# Side-Chain Choices in a Nanobody Against a DUF6314 Protein

The target was a DUF6314 family protein from Bacteroidota, possibly a single domain of it.

Target sequence: MNRDSKEIFESLKGEWAFERKIYNVTTKTTVLASGNASFTLISEAPNCLDYVEIGLITLQENLRNINFSKKYIYKLFEDQIEIVLNDGVTKGELFQVLLPSEEENLFHGTEHICRLDTHNGRYYFKDNSSFKTEFSVIGPNTNMKITSVYTRHKMNLN

The site consisted mostly of strands, with hydrophobic side chains lying among polar ones. The binder was a nanobody, numbered sequentially along its chain.

Starting design: QVQLVESVGGLVQPGDSLRLSCAASGPNFNDYVFAWFRQVPGKEREFVSHIIPLDMTYYADSVEGRFTISRDSAKRTVYLQMNTLAPEDTAAYYCAAVPFLLLRGTGPEDYDSWGQGTLVTVSS

Folding the sequences together gives this model.
């Protein structure tokens, strides 16, 4: 039985570690990234989570680490999760709407077109302690597959 | 190799905003890291921000929250939106580029293509 969007939205809150693989299909090269992500309630908008990730990309087998960050807003709207871009010049634009699928715990992101590149996402919400995302980004000069595995940070519960 | 040309900078007042652009010519725009650096006379070039493939970004602590790097691959242009400018932001600003798979760090020595620089002056 698939988890509903409200259950997933509530389960996302908190701190996560992620491991990411970025595969360039054209050059057949793989770049690894890792870091931390948080989903934080927005006090004036209780149906929204502020998503912030901060990470490092490791190039050439651990010789150098390159810092990066990315921000989104996750909204629970009409029993669906919407993801909105929250950085850069596209801030505020709808990125994806998560639609249930027939496959267990899998949601499809609606197609997002940024300039000439098409973004497609798959979101696997296995349980409250882990989830996975898979993206493909395809355009005239882009062909990339991105897999991220998120694991909840151990929390000190009182 | 990519060739880089920055827009004209400007003279602004504290608290103002200014957007710089950097036109990039050459193949494989989406495979490059683009960065902004700045330099105050008598000092070394200082990292400001970079944008890597998939539009992931990173900022120096001094500009985080005020400056935004972005790019438009259709226009082959990189931008730096500078908000809440202060006199400390007065500098020559440079855009820089390097192929993503060749990037080794965030220093000026890690970039192989540079624009000519453009002056931004925030009055005191």
């Amino acid at each position: 039985m698939n988890r509903d969007s409200k259950e997933i939205f509530e389960s996302l809150k908190g701190e996560w570690a992620f491991e990411r693989k970025i595969y360039n299909v054209t050059t057949k090269t793989t770049v690894l990234a890792s870091g931390n992500a948080s989903f934080t309630l927005i006090s004036e908008a209780p149906n929204c989570l502020d998503y912030v990730e901060i990470g490092l990309i490791t190039l050439q087998e651990n010789l150098r680490n390159i810092n990066f960050s990315k921000k989104y807003i996750y909204k629970l709207f009409e029993d669906q999760i919407e993801i909105v871009l929250n950085d850069g010049v596209t801030k505020g634009e709808l990125f994806q709407v998560l639609l249930p699928s027939e496959e267990e715990n899998l949601f499809h992101g609606t197609e997002h077109i940024c300039r000439l590149d098409t973004h497609n996402g798959r979101y696997y919400f296995k349980d409250n302690s882990s989830f996975k995302t898979e993206f493909s980004v395809i355009g005239p000069n882009t062909n990339m597959k991105i897999t991220s595995v998120y694991t909840r940070h151990k929390m000190n519960l009182n | 190799q990519v060739q880089l040309v920055e827009s004209v900078g400007g003279l602004v007042q504290p608290g103002d905003s200014l957007r710089l652009s950097c036109a990039a010519s050459g193949p494989n725009f989406n495979d490059y890291v683009f960065a902004w650096f700045r330099q105050v006379p008598g000092k070394e070039r200082e990292f400001v921000s970079h944008i890597i493939p998939l539009d992931m970004t990173y900022y120096a602590d001094s500009v985080e929250g005020r400056f935004t790097i972005s790019r438009d691959s259709a226009k082959r242009t990189v931008y730096l939106q500078m908000n809440t400018l202060a006199p400390e932001d007065t500098a020559a600003y440079y855009c820089a580029a390097v192929p993503f798979l060749l990037l080794r760090g965030t220093g000026p020595e890690d970039y192989d293509s540079w624009g000519q620089g453009t002056l931004v002056t925030v009055s005191s």

Every effect described here rests on a computed assessment of a predicted interface; neither structures nor outcomes were measured. Each mutant was made from, and compared with, the best design so far, called the working design.

## 1. Positions 54, 57 and 103

Changing L to I at position 54, T to D at 57 and L to F at 103 sent computed binding far down. In CDR2, L54 had packed against target V137, M144 and I146, while T57 hydrogen-bonded to target S69. In CDR3, L103 had touched target I66. The mutant had no reliable pose, leaving the responsible substitution unknown.

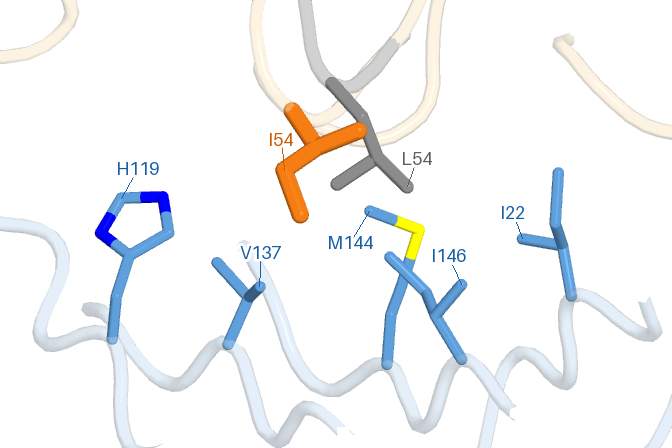
L to I at 54 near target V137, M144 and I146, with the old side chain gray, the new orange and target residues blue. Throughout, dashed lines are the polar contacts of just the one model drawn; a bond that most other predictions lack is treated as absent in the text.

## 2. Position 50

With H to S at position 50, the mutant ranked lower. H50, in CDR2, had hydrogen-bonded to the backbone of target N67. No dependable pose emerged, but serine was plausibly too short to make that bond.

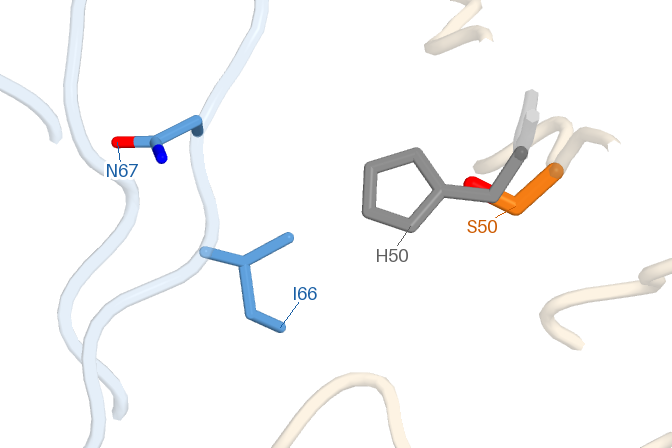
H to S at 50 beside target I66 and N67.

## 3. Positions 30, 31 and 100

A mutant combining N to Y at position 30, D to R at 31 and F to W at 100 was predicted to bind far worse. In CDR1, N30 had hydrogen-bonded to target T142, and D31 had grazed target N24. CDR3's F100 had rested on target V31, I57 and L59. Larger side chains may have crowded the interface, though the pose was uncertain.

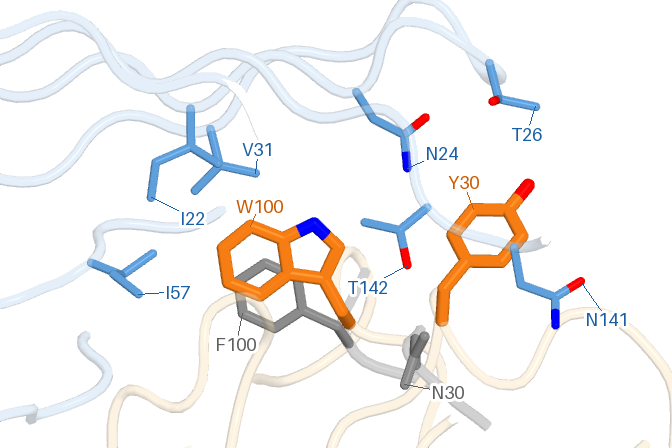
F to W at 100 and N to Y at 30, with target V31, I57 and T142.

## 4. Positions 56, 57 and 100

For M to I at position 56, T to D at 57 and F to V at 100, the predicted effect was strongly negative. CDR2's M56 had contacted target F68. The shorter replacements at 56 and 100 may have lost hydrophobic packing, but the mutant could not be placed reliably.

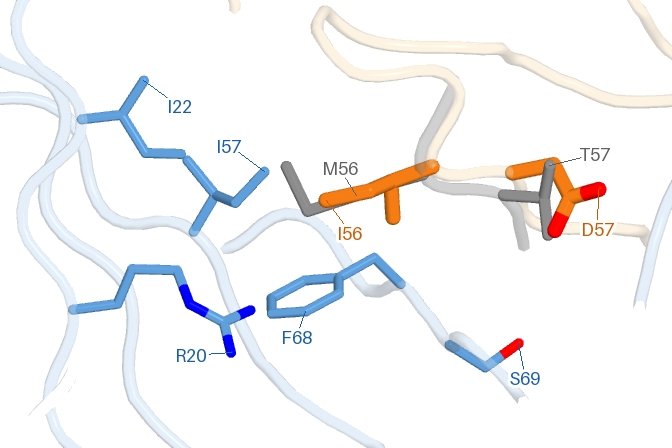
M to I at 56 and T to D at 57 near target F68 and S69.

## 5. Positions 30, 31 and 58

Computed binding went down with N to P at position 30, D to N at 31 and Y to N at 58. The mutant gave up the CDR2 ring that lay against target N67, and proline could not offer asparagine's side-chain hydrogen bond. With the pose unresolved, either might have mattered.

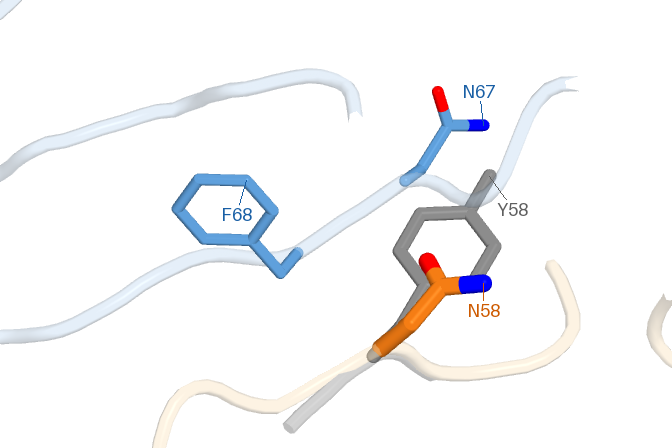
Y to N at 58 beside target N67 and F68.

## 6. Positions 57, 58 and 105

Substituting T to H at position 57, Y to L at 58 and G to Q at 105 produced a lower-ranking mutant. T57 had paired backbone to backbone with target S69, an arrangement that threonine's strand preference may support. CDR3's G105 had only brushed target I66. No trustworthy pose was available to test this.

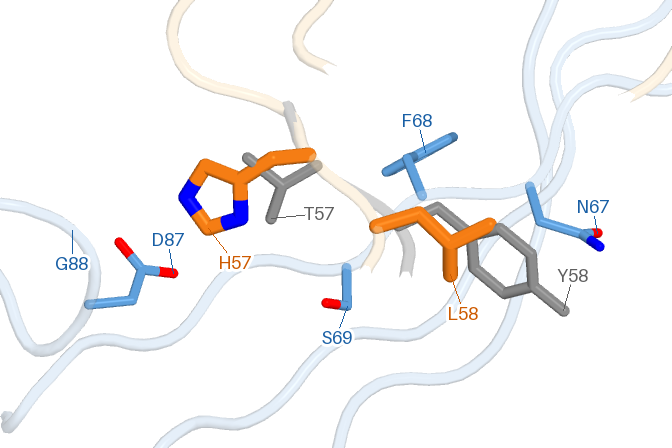
T to H at 57 and Y to L at 58 near target N67, F68 and S69.

## 7. Positions 30, 52 and 104

With N to E at position 30, I to L at 52 and R to K at 104, the predicted effect was positive. CDR2 residue 52 switched its packing from target I57 to I66. CDR3's R104 had sat close to the like charge of target R64; K104 kept the packing and made a backbone hydrogen bond, perhaps with less repulsion. E30 traded the T142 bond for contact with target N141, near the negative target D117. None could be credited alone, and all three entered the working design.

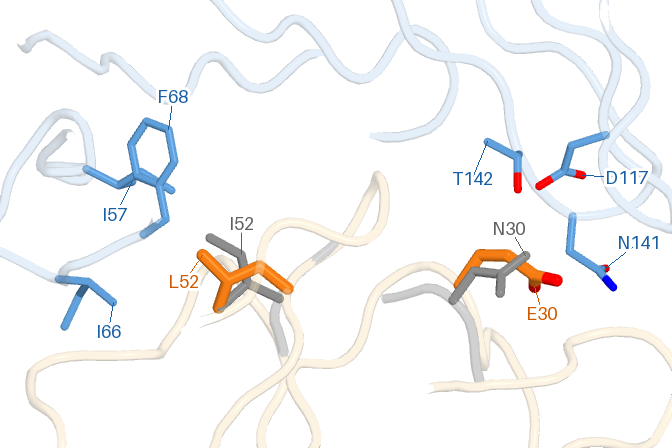
N to E at 30 and I to L at 52, with target I57, I66, D117 and N141.

## 8. Position 56

The single substitution M to F at position 56 was predicted to bind better and was kept. Methionine had by now been touching target I57 and F68; phenylalanine packed on F68 and K70. Its flat ring probably suited the aromatic neighbor and lysine's hydrocarbon stem. The gain came although binder L54 lost target I146 and binder L101 lost target T29.

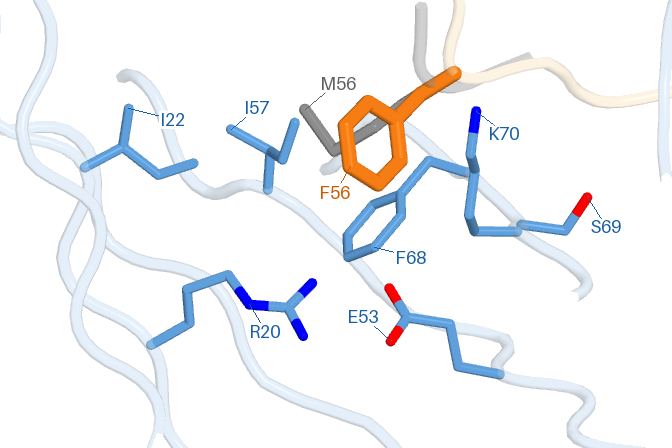
M to F at 56 among target I57, F68 and K70.

## 9. Positions 52, 54 and 100

The mutant carrying L to M at position 52, L to M at 54 and F to L at 100 ranked far lower. M52 moved from target I66 to I57 and F68, while M54 exchanged target M144 for F135 and I146. L100 held no consistent contact, and binder Y58 and R71 also lost interactions. Staying hydrophobic was apparently insufficient without the matching shape.

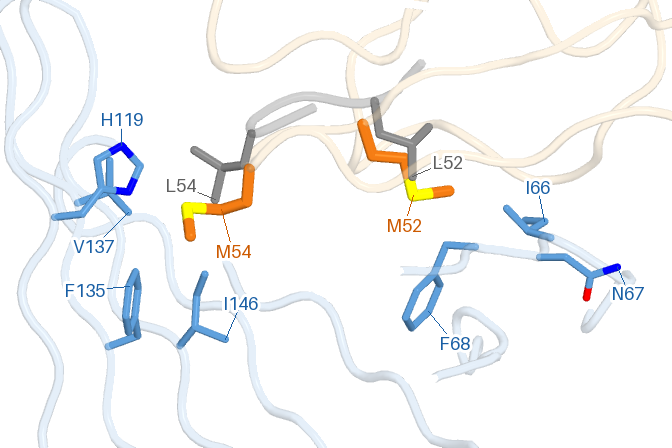
L to M at 52 and 54, with target I66, F68, F135, V137 and I146.

## 10. Positions 52, 58 and 105

Computed binding fell steeply after L to F at position 52, Y to F at 58 and G to R at 105. L52 had packed against target I66, and Y58 against target N67 and F68. Added bulk at 52 or 105, or the missing hydroxyl at 58, could have contributed; the pose was too uncertain to say.

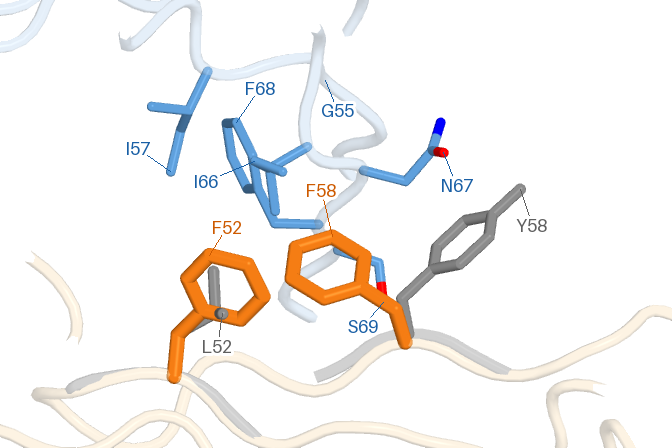
Y to F at 58 and L to F at 52, overlaid on the earlier design's pose near target I66, N67 and F68.

## 11. Positions 30, 98 and 102

Together, E to N at position 30, V to A at 98 and L to R at 102 ranked higher and were carried forward, restoring the original N30. None of these CDR1 and CDR3 positions held a lasting target contact before or after, so their contacts did not explain the gain. Binder K104 acquired a backbone hydrogen bond to target N65, possibly through a shift in CDR3.

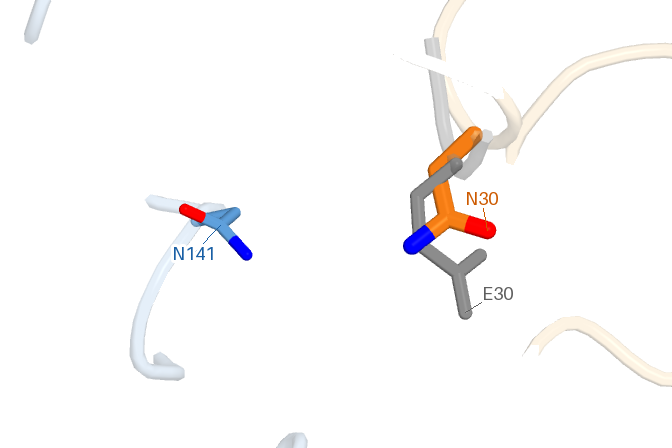
E to N at 30 near target N141.

## 12. Positions 56, 103 and 105

The predicted effect of F to D at position 56, L to M at 103 and G to Y at 105 was severely negative. Aspartate might have paired with target K70, but could hardly replace a ring against target F68. The leucine on target I66 was also gone, and no credible pose separated these possibilities.

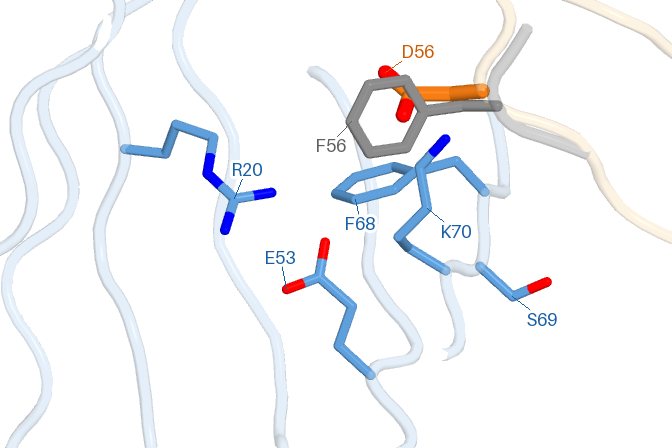
F to D at 56 beside target F68 and K70.

## 13. Positions 54, 58 and 100

Introducing L to F at position 54, Y to E at 58 and F to H at 100 drove computed binding sharply down. L54 had again been touching target V137, M144 and I146. More polar residues at 58 and 100 probably suited target F68, V31 and I57 poorly, although the pose remained undetermined.

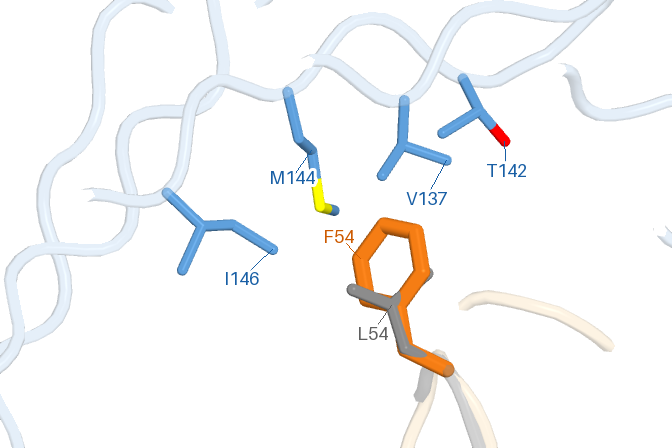
L to F at 54, overlaid on the earlier design's pose near target V137, M144 and I146.

## 14. Position 50

With H to F at position 50, the mutant was predicted to bind much worse. Phenylalanine kept a ring but could not hydrogen-bond to the target N67 backbone. Although no firm pose emerged, this and the serine result suggested a need for both reach and polarity.

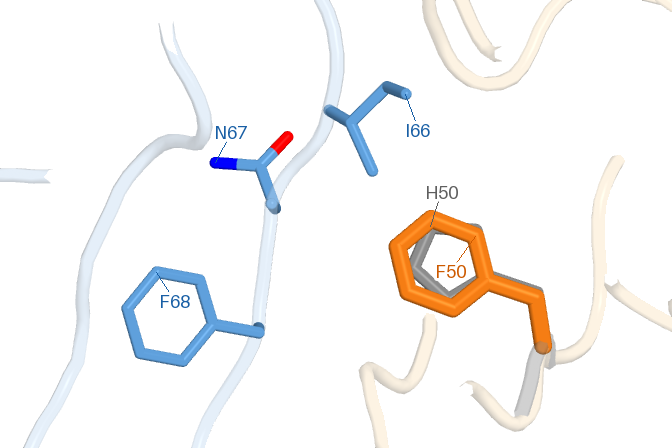
H to F at 50, overlaid on the earlier design's pose beside target I66 and N67.

## 15. Positions 101, 103 and 105

Changing L to Y at position 101, L to I at 103 and G to S at 105, all in CDR3, lowered the ranking greatly. I103 still packed on target I66, while Y101 and S105 barely reached the target. Binder F100 and K104 gained packing, but K104 lost its bond to target N65. That loss may have mattered, though the contacts hardly explained so large a drop.

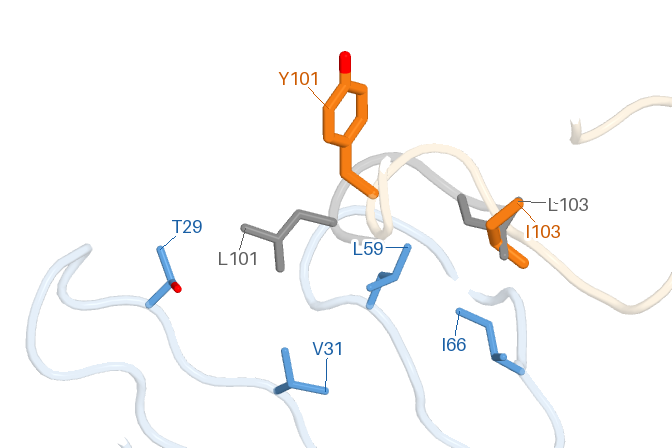
L to I at 103 and L to Y at 101, with target T29, V31, L59 and I66.

## What the predictions favored

Mutant 11 was the best overall and ranked far above the start, with a moderately confident predicted interface. It retained I to L at 52, M to F at 56, V to A at 98, L to R at 102 and R to K at 104.

Final design: QVQLVESVGGLVQPGDSLRLSCAASGPNFNDYVFAWFRQVPGKEREFVSHILPLDFTYYADSVEGRFTISRDSAKRTVYLQMNTLAPEDTAAYYCAAAPFLRLKGTGPEDYDSWGQGTLVTVSS

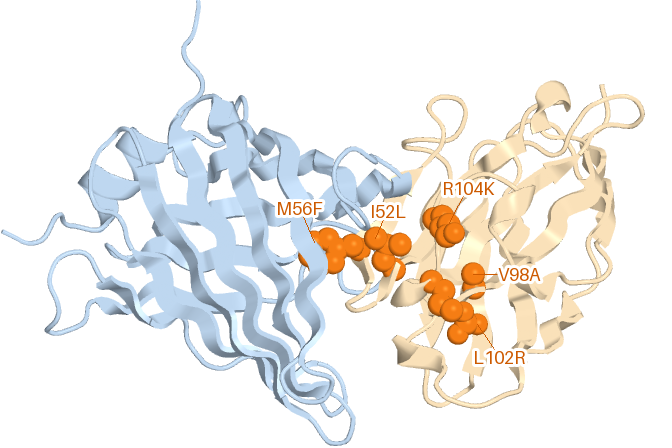
The final complex, with the target pale blue, the binder pale orange and side chains differing from the start as orange spheres.

Single substitutions gave the clearest evidence: the predictions favored histidine at binder position 50, bonding to the target N67 backbone, and an aromatic ring at 56, against target F68 and K70.

Less directly, they favored leucines at 52 and 103 on target I66, leucine at 54 on target V137, M144 and I146, and phenylalanine at 100 on target V31 and I57. Binder T57 and K104 supplied backbone hydrogen bonds to target S69 and N65, while Y58 covered target N67 and F68. In the unaltered framework, E64 formed a salt bridge with target K71, and T68 and S70 rested on target G88 and V89.

The predictions argued against losing histidine's hydrogen bond at 50. With the caution that these substitutions came in groups, they also disfavored replacing G105, putting acidic residues at 56 to 58, or reshaping the hydrophobic side chains at 54, 100 and 103.